Designing a nanobody against ADP-ribosylation/crystallin J1

A tryptophan on a helix is the landmark of this site on the bacterial protein ADP-ribosylation/crystallin J1. All three binding loops of the starting nanobody, CDR1, CDR2 and CDR3, meet its broad ring.

Target sequence: MTAIRPKTTVLYRPIGRKELDLIAESGFLAFPPRLPGQPIFYPVLNESYATQIARDWNTNDAASGFVGFVTRFRVRSAFLARYEVKTVGGSAHQEYWIPAEDLDEFNQNLDGPIEVIAEFLPRGRSA

Starting nanobody: EVQLQASGGGLVQAGGSLRLSCAASRSLSEFFLLGWYRQAPGKQRELVASIAYDGGTNYPDSVKGRFAISRDNAENTVYLQMNSLKPEDTAVYYCNTRKDFTPEFWGQGTQVTVSS

The predicted pose of the binder on its target:
Amino acid sequence: MTAIRPKTTVLYRPIGRKELDLIAESGFLAFPPRLPGQPIFYPVLNESYATQIARDWNTNDAASGFVGFVTRFRVRSAFLARYEVKTVGGSAHQEYWIPAEDLDEFNQNLDGPIEVIAEFLPRGRSA
Amino acid sequence: EVQLQASGGGLVQAGGSLRLSCAASRSLSEFFLLGWYRQAPGKQRELVASIAYDGGTNYPDSVKGRFAISRDNAENTVYLQMNSLKPEDTAVYYCNTRKDFTPEFWGQGTQVTVSS
Repeated sequence: MTAIRPKTTVLYRPIGRKELDLIAESGFLAFPPRLPGQPIFYPVLNESYATQIARDWNTNDAASGFVGFVTRFRVRSAFLARYEVKTVGGSAHQEYWIPAEDLDEFNQNLDGPIEVIAEFLPRGRSA
Repeated sequence: EVQLQASGGGLVQAGGSLRLSCAASRSLSEFFLLGWYRQAPGKQRELVASIAYDGGTNYPDSVKGRFAISRDNAENTVYLQMNSLKPEDTAVYYCNTRKDFTPEFWGQGTQVTVSS
């Protein structure tokens, strides 16, 4: 009889340089706390959504350092069952709204490391 | 830095209507998502309406059918039309924008009080 492993859900998050640096400081094991005035942490369900934001939005944002990264990670599905999936645009724009006060518990429910799966730099010329 | 100013709150009787405005210091086309949130004393801040760059809107069940978000790109203003107001809608209402997921911009809130 094989041991039963908890079910996990794959999620994504587009990030900028500063958040990547903080994730790296954790050994790729935790997302940093929300800044003051940021009450919600938004992991997303679709890689295409995270890719769109990292490629097209983070690269135009000074707060991100004009760079976008896509992260991929696994979260215990039982933890996620507390939250509803929200759609905020097209059908691929699905995300969870994790209260900032729950982020420490969210991090405790990560299964394995946070992986950086893509990096995007700004276009060198105007569009 | 983006400045957002929410206004239009006030005291209204249950069943009444109110329209909130959020003026932005930048073009609304710079943001992936625009939203209205609310926070009652002792509660977590919750989303009540969002409008994405492509015009898609979303509402939680608690306000669906009663609240409507819209935007006026020429005025750099996002609106929240609130109808059929209930005492449980009493909260400070905030607008926010997401250019992406790393920074968020939040305005100062405007108080909405719904009396029975």

Every structure and change in binding described here is predicted, not measured. Residues are numbered sequentially along each chain, not by an antibody scheme. All substitutions are in the binder, and each design is made from and compared with the parent, the best design so far.

1. Is the F31Y and K99W design a gain, a loss or neutral for predicted binding? Result: A large loss. In the parent, binder Phe31 in CDR1 grazes target Trp57, while binder Lys99 in CDR3 hydrogen-bonds to the backbone of target Asn60 and rests against target Asp61. The variant cannot be placed reliably. A bulky ring may suit this polar spot poorly, but neither substitution is tested alone.

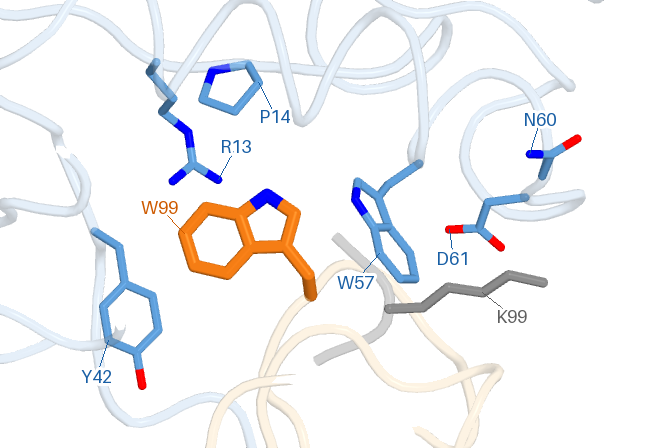
K99W is overlaid on the parent's pose near target Trp57, Asn60 and Asp61, with the old side chain gray, the new one orange and target residues blue. Dashes in these pictures mark polar contacts in a single prediction; the discussion ignores those that don't recur across predictions.

2. If D54S and F101N are made, does predicted binding suffer? Result: Yes, severely. Binder Asp54 in CDR2 has no lasting contact, whereas binder Phe101 in CDR3 nestles among target Pro14, Tyr42, Val44, Tyr49 and Ile53. No dependable binding mode emerges for the variant. Putting a polar amide in that largely nonpolar pocket is the likelier cause, though the pairing leaves this unproven.

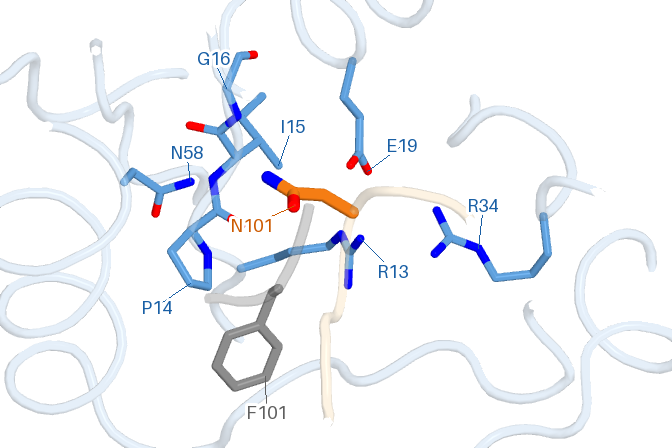
F101N is overlaid on the parent's pose near target Arg13, Pro14 and Arg34.

3. Does E104I strengthen the binder's modelled hold on the target? Result: No, it gets much weaker. Binder Glu104 in CDR3 hydrogen-bonds to target Tyr42, which an isoleucine side chain cannot do. The variant's position is too uncertain to show whether that accounts for the loss.

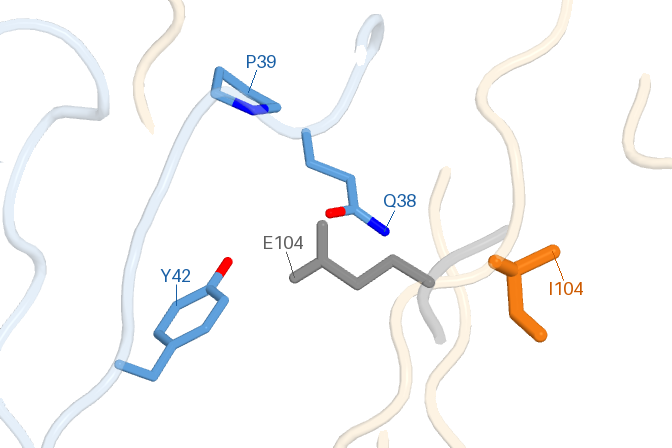
E104I is overlaid on the parent's pose beside target Gln38, Pro39 and Tyr42.

4. Should E104D be labelled a predicted gain, loss or neutral change? Result: A large loss. Aspartate keeps the charge but is one carbon shorter, so it may not reach target Tyr42. Again there is no reliable complex to inspect, but negative charge alone appears insufficient in this parent.

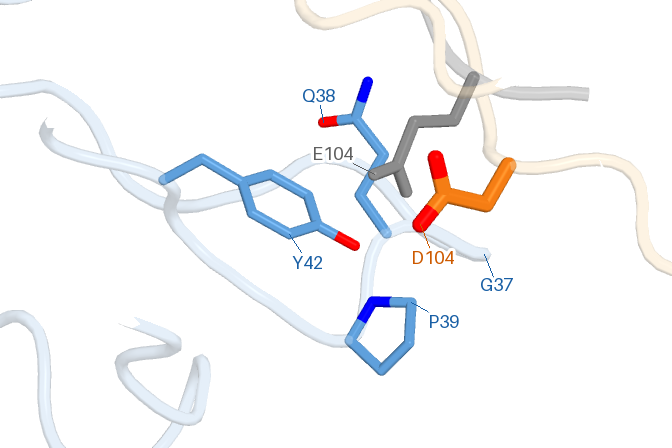
E104D is shown with target Gln38, Pro39 and Tyr42.

5. With D100N and P103W in CDR3, is binding expected to suffer? Result: No, it is predicted to improve, and this design becomes the parent. Binder Asp100 hydrogen-bonds to target Asn58 and Ser64 but lies near the like charge of target Asp61. Asparagine trades those bonds for one to Asp61, plausibly relieving repulsion. Binder Pro103 touches only target Ala63, while tryptophan also covers target Leu35 and Gln38. The loop's backbone gains hydrogen bonds to target Arg34 and Gln38. Either substitution, or both, could be responsible.

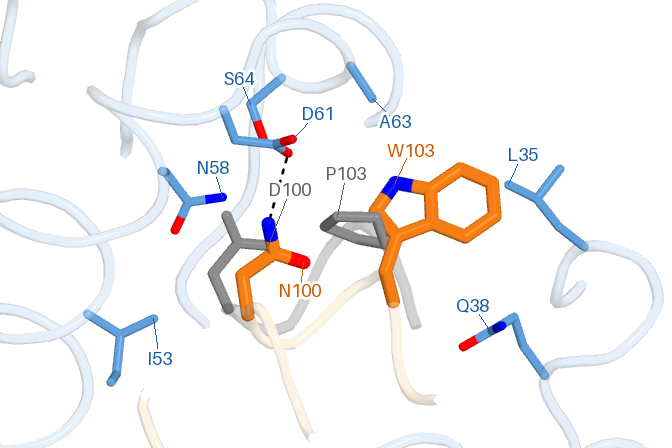
D100N and P103W are shown with target Leu35, Gln38, Asp61 and Ala63.

6. Does F101L tighten the predicted grip? Result: Yes, and it is carried forward. Leucine keeps the backbone hydrogen bond to target Arg13 and still sits against target Pro14 and Tyr42. It gives up phenylalanine's contacts with target Val44, Tyr49 and Ile53 and the backbone bond to target Arg34. A smaller nonpolar group may fit more comfortably, but the contacts alone do not explain the gain.

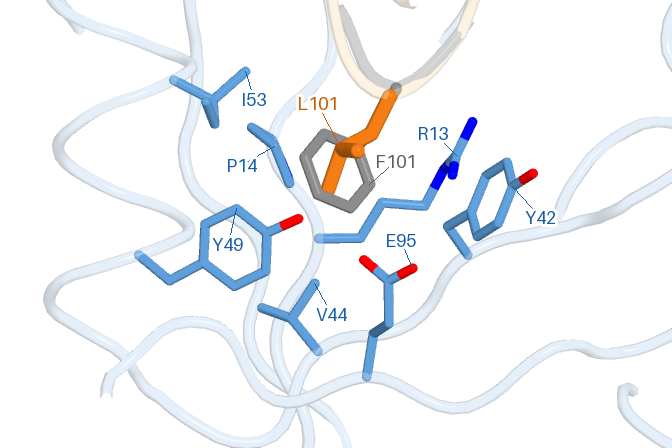
F101L is shown among target Arg13, Pro14, Tyr42 and Tyr49.

7. Are F31G and N100L together a gain, a loss or neutral for computed binding? Result: A large loss. Binder position 31 remains at the fringe of target Trp57. Binder Leu100 lies against target Trp57, Asn58 and Asp61 without asparagine's hydrogen bond, and CDR3 loses backbone bonds to target Arg34 and Gln38. Covering a carboxylate with hydrocarbon may be costly, and glycine may loosen CDR1, but the effects cannot be separated.

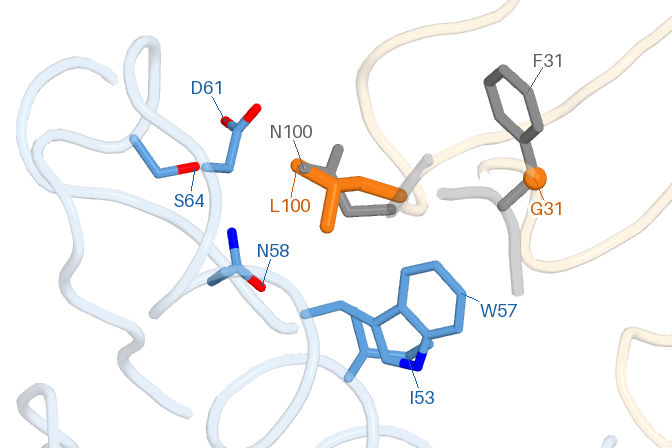
N100L and F31G are shown with target Trp57, Asn58 and Asp61.

8. If K99Q is made, does modelled binding suffer? Result: No, it holds about steady, and the parent is kept. In this parent, binder Lys99 forms a salt bridge with target Asp61. Glutamine hydrogen-bonds to the same residue, suggesting that a neutral donor can stand in for the charge.

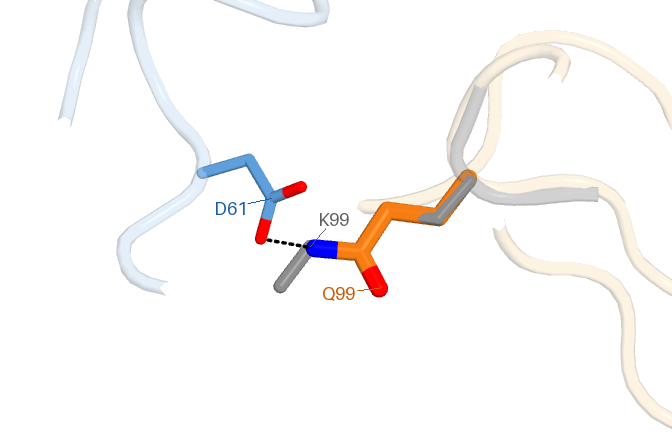
K99Q is shown beside target Asp61.

9. Do E30L and F32D in CDR1 strengthen the predicted hold? Result: No, it stays roughly level, and neither is kept. Binder position 30 only skims target Trp57 either way. Binder Phe32 leans on target Tyr49, Ile53 and Trp57, of which aspartate retains only Trp57. Binder Tyr53 picks up the vacated contacts and hydrogen-bonds to target His93, which may compensate.

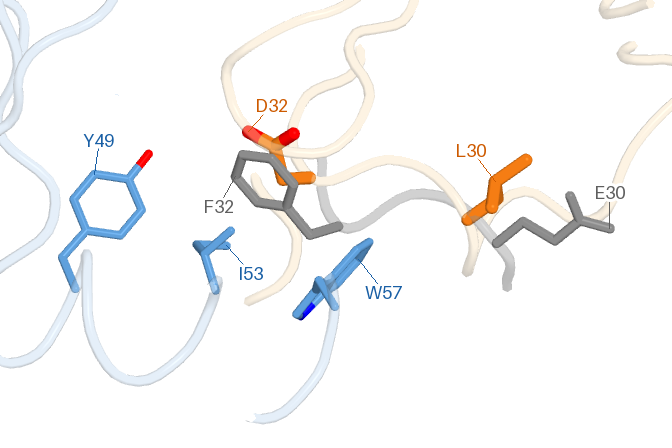
F32D and E30L are shown with target Tyr49, Ile53 and Trp57.

10. Does R98W count as a gain, a loss or neutral in the prediction? Result: A large loss. Binder Arg98 in CDR3 lies against target Tyr42 and forms a salt bridge with target Glu95. Tryptophan makes only glancing contact with target Tyr49, Val88 and Glu95, so its bulk apparently cannot replace the charge pair.

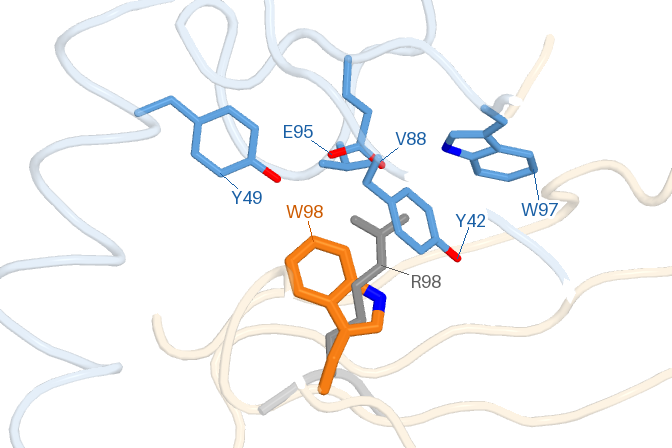
R98W is shown with target Tyr42, Tyr49, Val88 and Glu95.

11. Would Y53Q harm predicted binding? Result: No, it is about unchanged, and the parent stays. Binder Tyr53 in CDR2 hydrogen-bonds to target Gln52 and rests on target Trp57. Glutamine keeps only the Trp57 contact, while binder Leu101 and Trp106 gain contacts elsewhere. The tyrosine's ring and hydrogen bond seem dispensable.

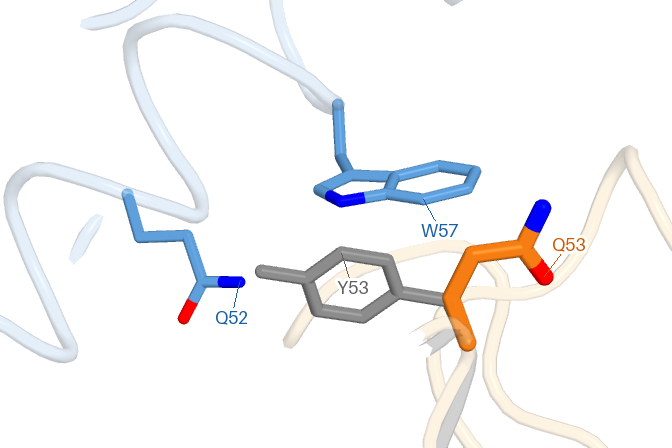
Y53Q is shown beside target Gln52 and Trp57.

12. Does R98L strengthen computed binding? Result: No, it becomes far weaker. Leucine merely brushes target Tyr42 and offers no charge to target Glu95. Since aromatic and aliphatic replacements both fare badly, arginine's salt bridge probably matters.

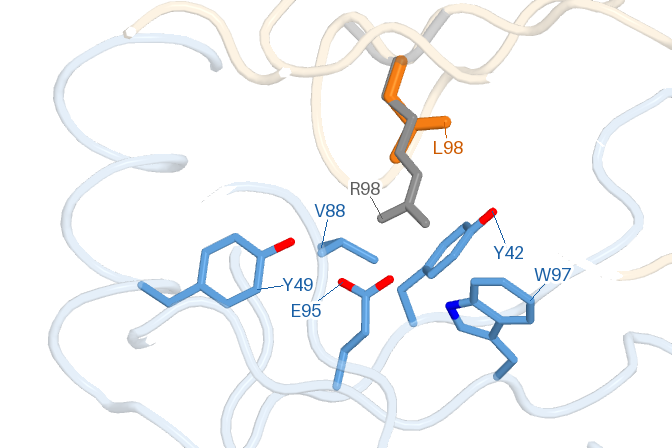
R98L is shown with target Tyr42 and Glu95.

13. Is G56T with N100Y a predicted gain, loss or neutral change? Result: A large loss. In CDR2, threonine sits more closely against target Gly89 than glycine does, but binder Ser50 loses its hydrogen bond to that residue's backbone. Binder Tyr100 bonds to target Asp61, as asparagine does, and also to target Ser64. The added contacts do not explain the loss, though crowding at either position might.

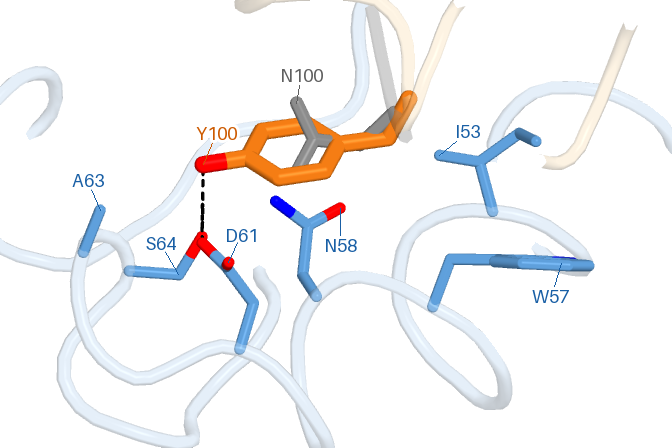
N100Y is shown with target Asn58, Asp61 and Ser64.

14. If F31V is made, does predicted binding suffer? Result: Yes, it weakens. Both side chains only graze target Trp57. Elsewhere, binder Phe32 and Leu101 gain contacts, while binder Ser50 loses its bond to target Gly89. The contacts give no clear cause, though phenylalanine may help shape CDR1.

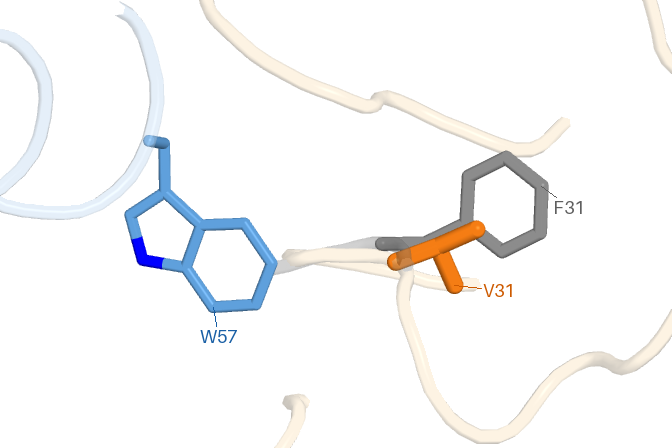
F31V is shown beside target Trp57.

15. Does F32L improve the modelled hold? Result: No, it gets weaker. Leucine still meets target Ile53 and Trp57 but loses phenylalanine's contact with target Tyr49. Aspartate loses that contact too in design 9, but there binder Tyr53 fills in. The absence of that adjustment here may explain the difference.

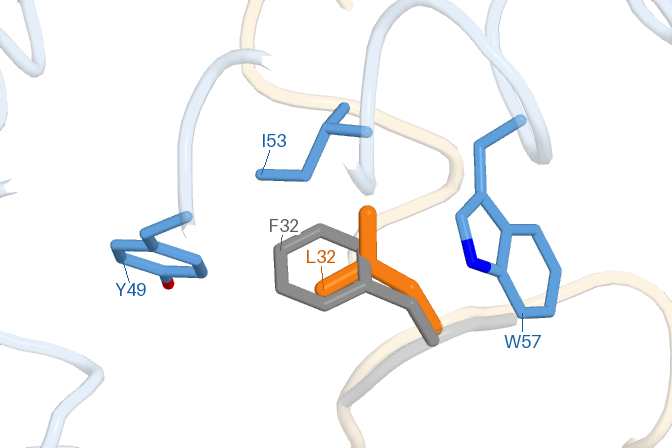
F32L is shown with target Tyr49, Ile53 and Trp57.

16. Which label fits K99N for predicted binding: gain, loss or neutral? Result: Loss. Lysine's salt bridge disappears, and asparagine hardly reaches target Asp61 or Trp57. Because the longer glutamine is tolerated, reach seems to matter more than charge here.

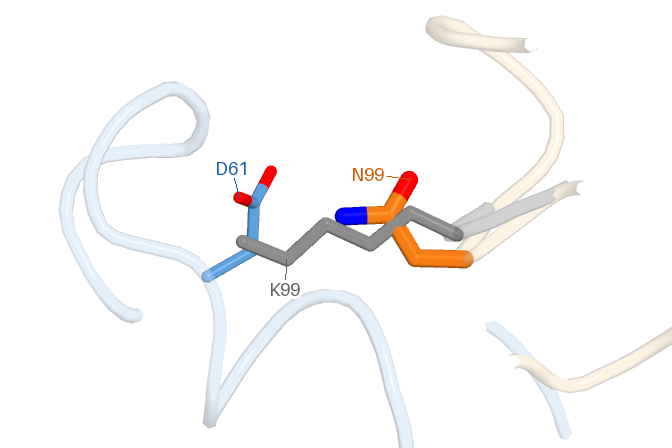
K99N is shown beside target Asp61.

17. If E104V is made, is binding expected to suffer? Result: No, it is predicted to improve, and the substitution is kept. Valine gives up glutamate's hydrogen bond to target Tyr42 but still rests against that residue and keeps the backbone bond to target Gln38. The binder's framework contacts also shift: its Arg45 gains target Lys86 and Trp97, and its Leu47 moves from target Trp97 to Val88. The similar isoleucine fares badly in design 3, so the intervening CDR3 substitutions may make the side-chain bond dispensable, or valine's smaller size may matter.

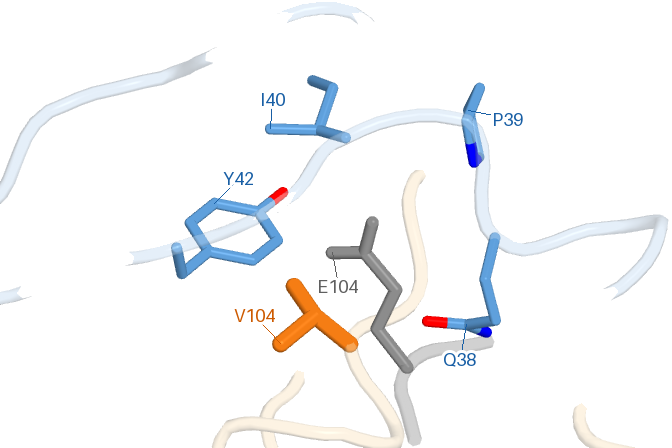
E104V is shown with target Gln38, Pro39, Ile40 and Tyr42.

Design 17 is the best overall. It carries D100N, F101L, P103W and E104V, has a confidently modelled interface, and is predicted to bind far better than the starting nanobody.

Final sequence: EVQLQASGGGLVQAGGSLRLSCAASRSLSEFFLLGWYRQAPGKQRELVASIAYDGGTNYPDSVKGRFAISRDNAENTVYLQMNSLKPEDTAVYYCNTRKNLTWVFWGQGTQVTVSS

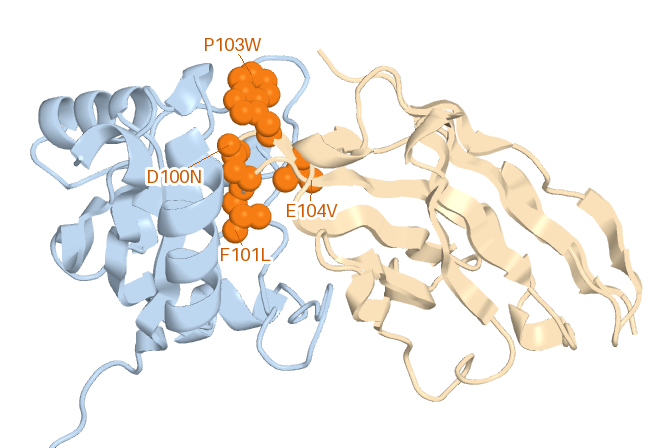
The final complex is shown with the target pale blue, the binder pale orange and the side chains that differ from the start as orange spheres.

The predictions favor an interface carried by CDR3. They call for arginine at binder position 98 to pair with target Glu95, and a long hydrogen-bond donor, lysine or glutamine, at 99 to reach target Asp61. Asparagine at binder position 100, also facing Asp61, is favored together with tryptophan at 103 against target Leu35 and Gln38. Leucine at binder position 101 suits the pocket at target Pro14 and Tyr42, and with these residues in place, valine suits binder position 104. In CDR1, phenylalanine is the safest choice at 31 and 32, while CDR2 position 53 accepts tyrosine or glutamine.

The predictions disfavor nonpolar replacements at binder position 98, a short side chain at 99, and isoleucine or aspartate at 104 in the starting loop. On the weaker evidence of paired substitutions, they also discourage tryptophan at 99, leucine or tyrosine at 100, and a small polar side chain at 101.